Target, a protein adenylyltransferase: MPGLRHLLQEKREDILRIASRYGAGNVRVFGSVQRGEDTEGSDVDLLVDFEQGRSLLDQVGLIQDLEDLLGCRVDVITEAGLHWYIRDRVRKEAKAL

Starting binder, a nanobody: QVQLQESGGGLVQAGGSLRLSCAGSGRTVSFSHMAWFRQAPGKEREFVSSISLRGGSTVYRDSVKGRFTIARDNAANAVYLQMNSLKPEDTAVYYCAARSSDDNADYWGQGTQVTVSS

Structure prediction before any mutation:
Amino acid sequence: MPGLRHLLQEKREDILRIASRYGAGNVRVFGSVQRGEDTEGSDVDLLVDFEQGRSLLDQVGLIQDLEDLLGCRVDVITEAGLHWYIRDRVRKEAKAL
Amino acid sequence: QVQLQESGGGLVQAGGSLRLSCAGSGRTVSFSHMAWFRQAPGKEREFVSSISLRGGSTVYRDSVKGRFTIARDNAANAVYLQMNSLKPEDTAVYYCAARSSDDNADYWGQGTQVTVSS
């Protein structure tokens, strides 16, 4: 079965289109999918930047539309939303979609 | 004018259950997502759960996963939050929110109080 990284590349344009709908840009992948360590049931972890004036409903809506597109769990986080303990690690490993 | 209205709040003992409902008045607005938030006194409003009305996917705050269920009630054209195994830390005002697919506007209800006594 192809990994989630291949799925993300296959759906790249759709992912970016959905992100734009919610005012999210600079979409980066991190976590187990980025490291190639994903398993059945792994989340897709995305790091994004939201335009000013966007609300939690934009973040939630983005997550849900991406889950509908990809058929797996998706987490969407901003740099400010990262716990300080893991922030450097995530910045180093995150790669643009 | 669209208004969201919550119902089903109340006082319950720890370990008990409550079912919150959220319905929109006005049939002219389509919602793409509906969500529940909560706010305890002196704390910031926090996300609880959401459902996509397009694809049906659901998201839960970690602390409620396995205890709360969000679902669409097609017969009532509403969304509900089934809250089981309630804990005192679930005490809050619960707010329904929805994103309009027509104009991308967010709509909020007035809130319903949930109090869980030990």
């Amino acid at each position: 079965m192809p990994g989630l990284r291949h799925l993300l590349q296959e759906k790249r344009e759709d992912i970016l289109r959905i992100a734009s709908r919610y005012g999210a840009g600079n979409v980066r992948v991190f976590g187990s999918v980025q490291r190639g360590e994903d398993t059945e049931g792994s989340d897709v972890d995305l790091l994004v930047d939201f335009e000013q004036g966007r609300s939690l409903l934009d973040q939630v809506g983005l997550i849900q539309d991406l889950e509908d597109l990809l058929g797996c769990r998706v987490d969407v986080i901003t740099e400010a939303g990262l716990h300080w303990y893991i922030r450097d690690r995530v910045r180093k490993e995150a790669k643009a979609l | 004018q669209v208004q969201l209205q919550e119902s089903g709040g109340g006082l319950v003992q720890a370990g008990g259950s409550l079912r919150l409902s959220c319905a929109g008045s006005g049939r002219t607005v389509s919602f793409s997502h509906m969500a529940w938030f909560r706010q305890a006194p002196g704390k910031e409003r926090e996300f609880v759960s959401s459902i996509s009305l397009r694809g049906g996917s659901t998201v839960y705050r970690d602390s409620v996963k396995g205890r709360f269920t969000i679902a669409r009630d097609n017969a009532a054209n509403a969304v509900y939050l089934q809250m089981n195994s309630l804990k005192p830390e679930d005490t809050a005002v619960y707010y329904c929110a929805a994103r309009s697919s027509d104009d991308n506007a967010d709509y909020w209800g007035q809130g319903t109080q949930v109090t869980v006594s030990s």

The site is the target's helical stretch from L56 to D68, flanked by loop residues S55 and R73. Numbering is sequential along each chain, not by an antibody scheme. All structures and binding effects here are computer predictions rather than laboratory measurements. Each round edits the parent sequence, meaning the best binder so far.

## Round 1: A35M + R99Y

The starting binder has no reliably modelled position on the target, so the contacts of A35 (CDR1) and R99 (CDR3) are unknown. Is binding preserved in A35M + R99Y?

No, it is predicted to be reduced. One side chain grows and the other loses its charge, but the placement stays too uncertain to explain the loss.

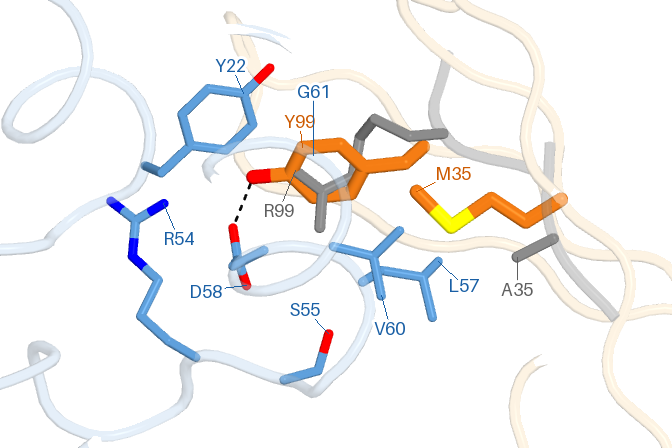
A35M + R99Y near target S55, L57, D58 and V60, with old side chains gray, new ones orange and target residues blue. Only one of the repeated predictions is pictured each time, with dashes for its possible hydrogen bonds; the discussion ignores those that don't recur across predictions.

## Round 2: S57P + A97N

Binder S57 (CDR2) and A97 (CDR3) also lack known partners. Following S57P + A97N, how does the binder compare with the parent sequence?

It is predicted to bind worse. Proline restricts the backbone and asparagine adds polar bulk, though without a dependable complex neither can be blamed.

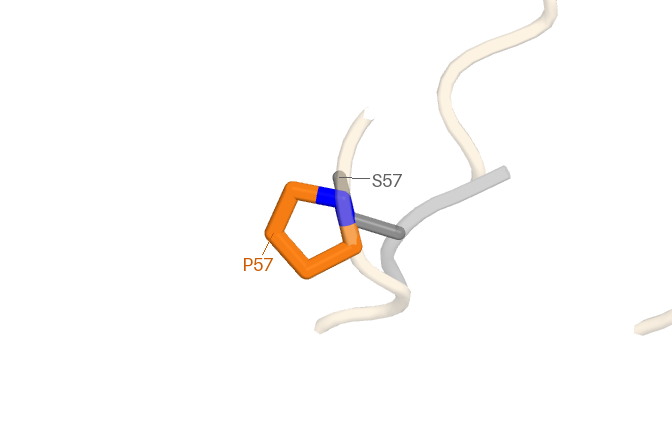
S57P, with the old binder laid onto the new pose and no target residue close enough to draw.

## Round 3: G55K + S57A

Binder G55 and S57 lie in CDR2, with no established contacts. Does G55K + S57A strengthen binding?

No, predicted binding stays about the same. Adding a positive charge and removing a hydroxyl leaves the placement unresolved, and neither edit is kept.

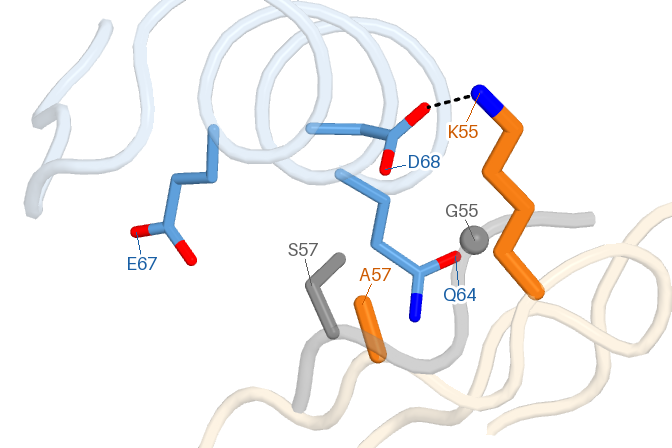
G55K + S57A near target Q64, E67 and D68.

## Round 4: S50R + S52T

The partners of binder S50 and S52, both in CDR2, are unknown. Is S50R + S52T a stronger binder than the parent sequence?

No, it is predicted to be weaker. Both side chains grow, but no trustworthy contacts emerge to show why that hurts.

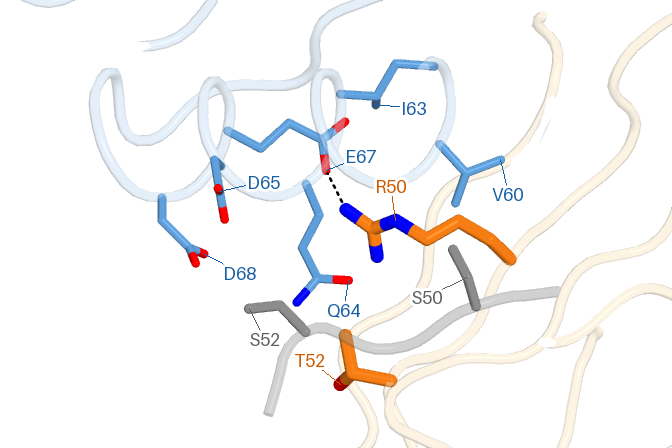
S50R + S52T near target V60, Q64, E67 and D68.

## Round 5: S50T + R99I

Binder S50 and R99 still have no assigned contacts. True or false: S50T + R99I would cost the binder some of its binding?

True, binding is predicted to drop. The complex remains uncertain, so the effect of these two branched side chains is unexplained. The starting binder remains the parent sequence.

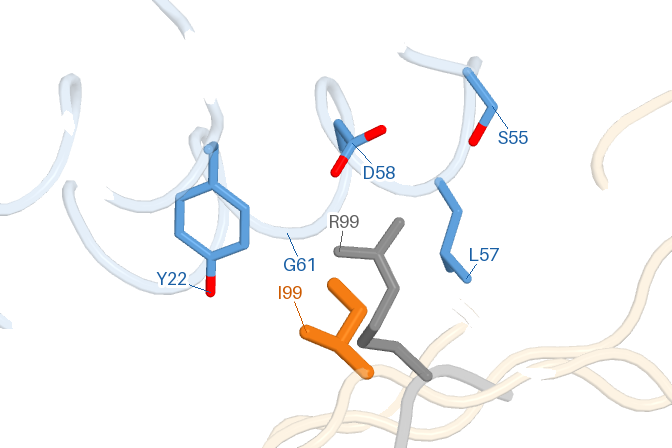
R99I near target S55, L57 and D58.

## Round 6: H33L + S52N

Neither H33 (CDR1) nor S52 (CDR2) of the binder has a known partner. Is binding preserved in H33L + S52N?

Preserved and greatly improved, in the prediction. A credible complex appears, with L33 against target V60 and N52 against target Q64. Leucine plausibly suits the nonpolar valine better than histidine does, while asparagine offers an amide beside a glutamine. The edits share the credit, and both are carried forward.

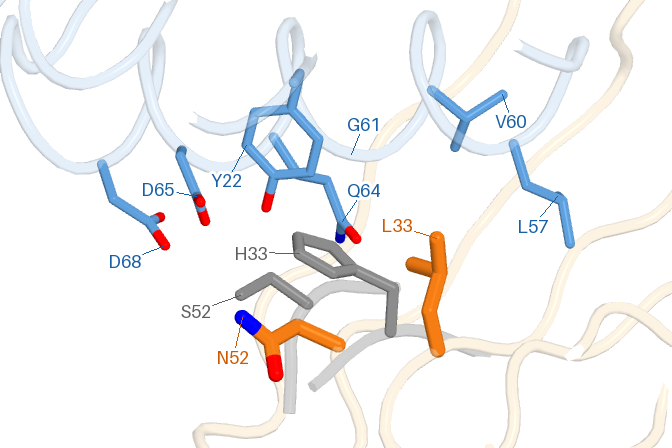
H33L + S52N near target V60, Q64 and D68.

## Round 7: T28S + L53M

Binder T28 (CDR1) and L53 (CDR2) make no consistent contact with the target. Following T28S + L53M, how does the binder compare with the parent sequence?

It is predicted to bind better, and both edits stay. Neither S28 nor M53 engages the target consistently, so contacts do not explain the gain.

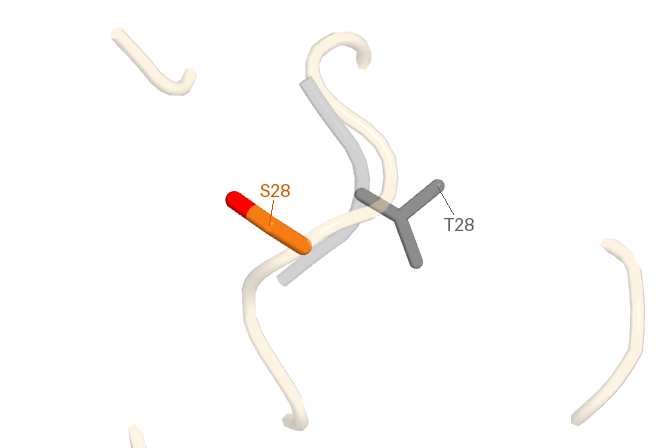
T28S, with the old binder laid onto the new pose and no target residue close enough to draw.

## Round 8: N52S + A105S

Binder N52 now only grazes target Q64 and D68, and A105 (CDR3) has no regular partner. Does N52S + A105S strengthen binding?

No, predicted binding gets weaker. S52 rests against target Q64 and S105 finds no partner, while binder framework residue F37 loses its contact with target V60. That lost nonpolar contact may matter, but it cannot be traced to one edit.

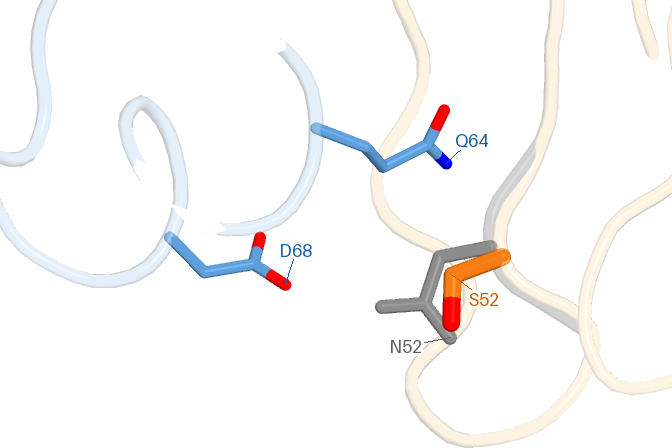
N52S near target Q64 and D68.

## Round 9: N52Q + D106Y

Binder N52 brushes target Q64 and D68, while D106 (CDR3) hydrogen-bonds to target S55 and lies against L57. Is N52Q + D106Y a stronger binder than the parent sequence?

No, it is predicted to be far weaker, and the complex can no longer be modelled reliably. Tyrosine may be unable to replace the compact carboxylate beside S55, though the longer amide at 52 could also contribute.

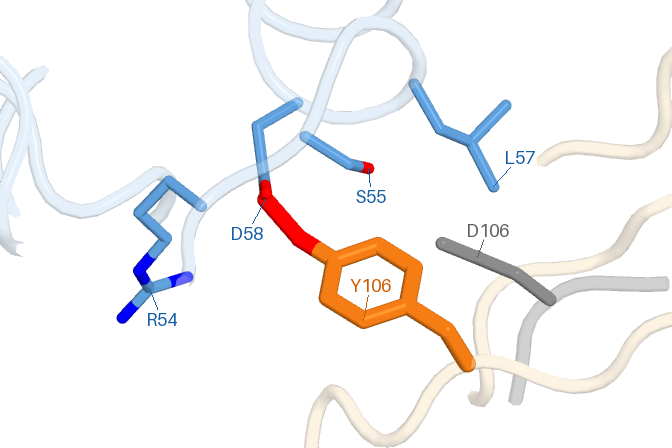
D106Y near target R54, S55, L57 and D58.

## Round 10: S50N + A97G

Binder S50 hydrogen-bonds to target Q64, and A97 sits against target L57. True or false: S50N + A97G would cost the binder some of its binding?

True, and the predicted loss is large. N50 meets target V60 but lacks the bond to Q64, and G97 hardly reaches L57. Binder W108 gains contact with L57, while binder V59 loses Q64. Giving up both a hydrogen bond and a well-placed methyl group probably outweighs the new contacts.

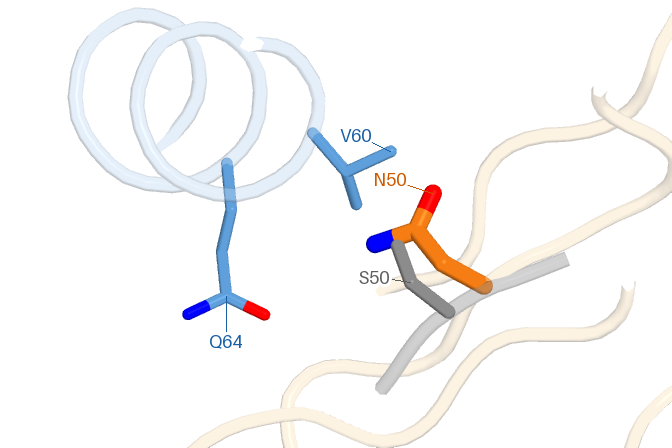
S50N near target V60 and Q64.

## Round 11: S50Y + D106G

Binder S50 bonds to target Q64, while D106 bonds to target S55 and touches L57. Is binding preserved in S50Y + D106G?

No, it is predicted to be greatly reduced. Y50 lies against target V60 and I63 and hydrogen-bonds to E67, while G106 keeps only a marginal contact with L57.

The binder shifts: its R54 forms a salt bridge with target D68, and its R99 and N104 reach target Y22. Meanwhile, binder F37 loses target L57, binder S57 loses its bond to D68, and binder V59 loses Q64. The new contacts apparently cannot make up for the original arrangement.

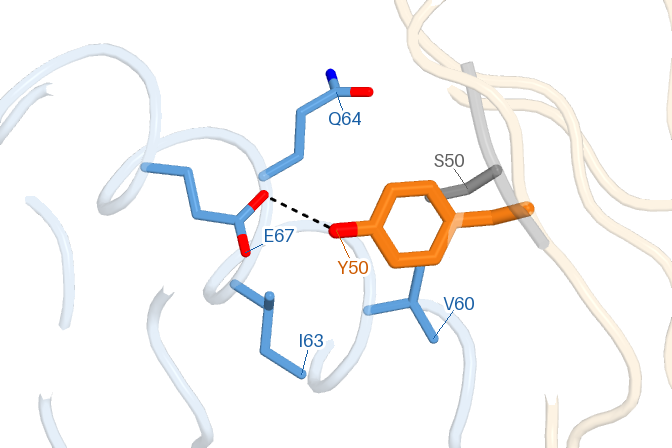
S50Y near target V60, I63, Q64 and E67.

## Round 12: R54S + S100G

Binder R54 (CDR2) and S100 (CDR3) have no lasting target contacts. Following R54S + S100G, how does the binder compare with the parent sequence?

It is predicted to bind better, and both edits are carried forward. Neither smaller residue gains a regular partner, so any benefit is presumably indirect, perhaps through loop shape or charge.

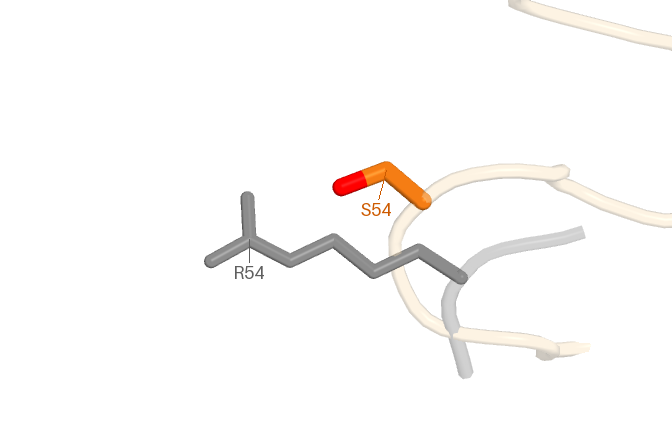
R54S, with no target residue close enough to draw.

## Round 13: S50G + I51W

Binder S50 hydrogen-bonds to target Q64, which neighboring I51 only skims. Does S50G + I51W strengthen binding?

No, predicted binding gets much weaker, and the placement becomes uncertain. Glycine removes the bonding hydroxyl, and tryptophan may disturb the base of CDR2.

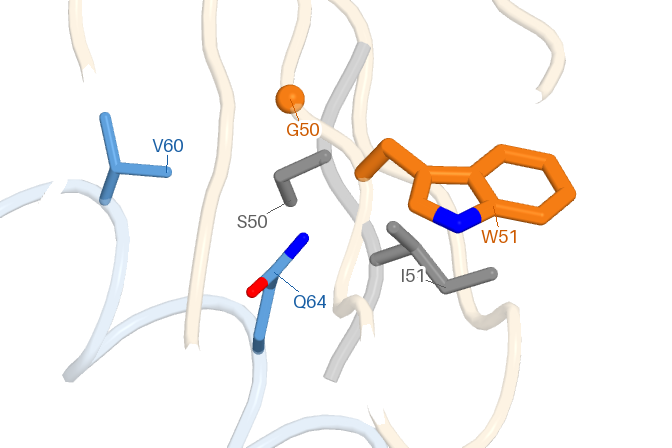
S50G + I51W near target V60 and Q64.

## Round 14: I51V + D106L

Binder I51 lightly touches target Q64, while D106 bonds to target S55 and contacts L57. Is I51V + D106L a stronger binder than the parent sequence?

No, it is predicted to be far weaker, with no dependable complex. Leucine resembles aspartate in shape but cannot hydrogen-bond through its side chain. That is a likely cause, consistent with the other replacements at 106, although I51V may contribute.

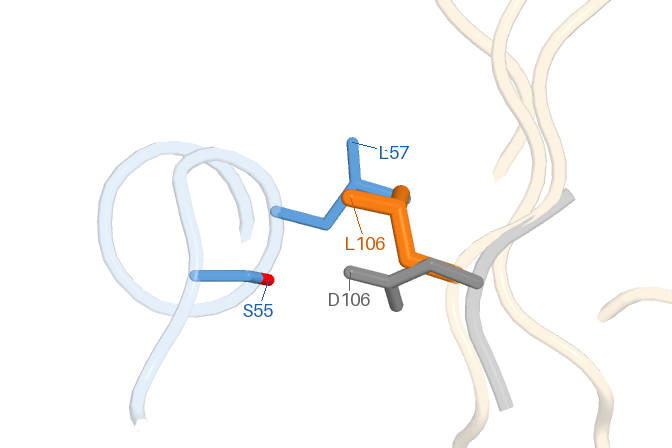
D106L near target S55 and L57, with the variant laid onto the earlier design's pose.

## Round 15: I51A + N52T

Binder I51 grazes target Q64, and N52 now rests against it. True or false: I51A + N52T would cost the binder some of its binding?

True, binding is predicted to fall. A51 and T52 keep similar contacts with Q64, and binder V59 even gains target I63. The contacts do not explain the decline.

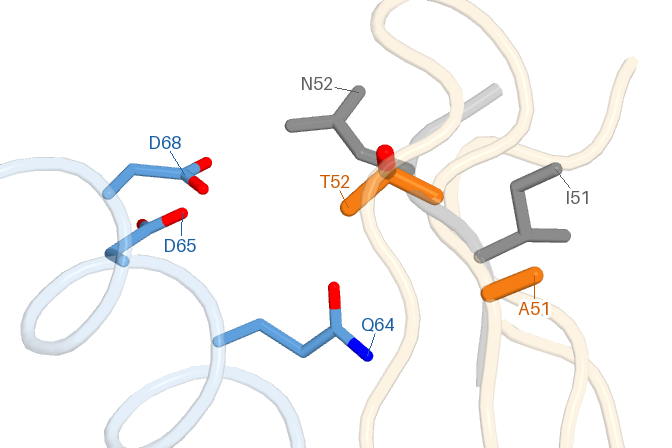
I51A + N52T near target Q64, D65 and D68.

## Round 16: A35L + I51T

Binder A35 just reaches target L57, and I51 just reaches target Q64. Is binding preserved in A35L + I51T?

No, it is predicted to be greatly reduced. T51 still skims Q64, and L35 presses against target L57 and V60. However, binder L33 loses V60 and binder W108 loses target L56. Leucine may crowd out its neighbors, or threonine may support CDR2 less well.

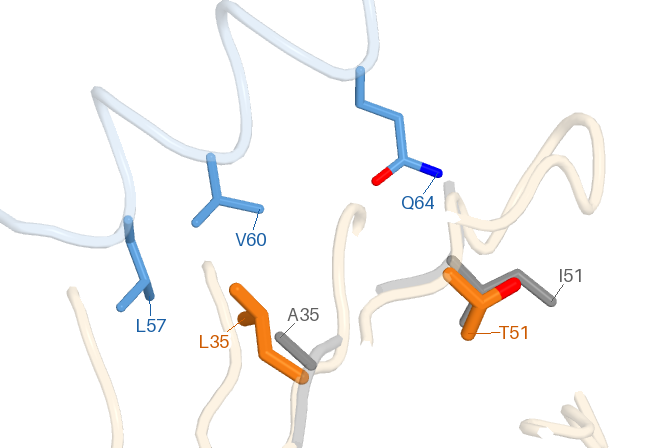
A35L + I51T near target L57, V60 and Q64.

## What the predictions favor

The best design comes from round 12 and combines H33L + S52N, T28S + L53M and R54S + S100G. It is predicted to bind far better than the start, with moderate confidence in its interface.

Final sequence: QVQLQESGGGLVQAGGSLRLSCAGSGRSVSFSLMAWFRQAPGKEREFVSSINMSGGSTVYRDSVKGRFTIARDNAANAVYLQMNSLKPEDTAVYYCAARGSDDNADYWGQGTQVTVSS

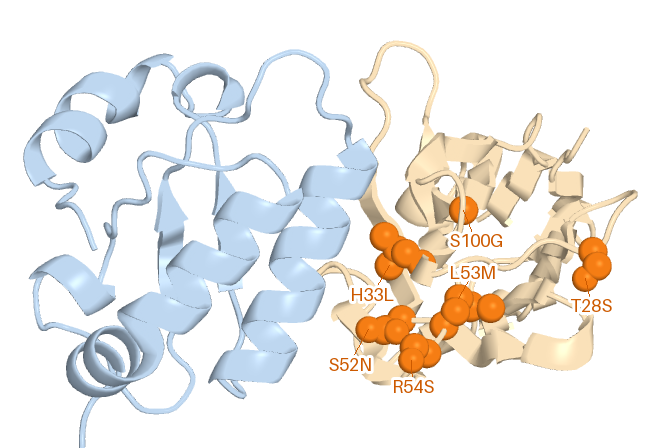
The whole final complex, with the target pale blue, the binder pale orange and side chains that differ from the start as orange spheres.

The predictions favor nonpolar cover for target L56, L57 and V60. Binder L33 and F47 meet V60, A97 meets L57, W108 meets L56, and F37 touches all three.

Around this patch, they favor polar partners. Binder S50 and S57 hydrogen-bond to target Q64, with N52 and V59 resting against it, and S57 also bonds to target D68. Binder D106 and R99 both bond to target S55 and touch L57, and R99 forms a salt bridge with target D58. Binder D62 pairs with target R73, although binder K65 puts a like charge nearby.

Because every edit comes paired, preferences at single positions remain inferences. The predictions favor keeping the binder's small hydroxyl at 50, isoleucine at 51, asparagine at 52, arginine at 99 and carboxylate at 106, along with alanine at 35 and 97. They argue against adding bulk for extra contacts at the expense of the existing fit around target L57, V60 and Q64.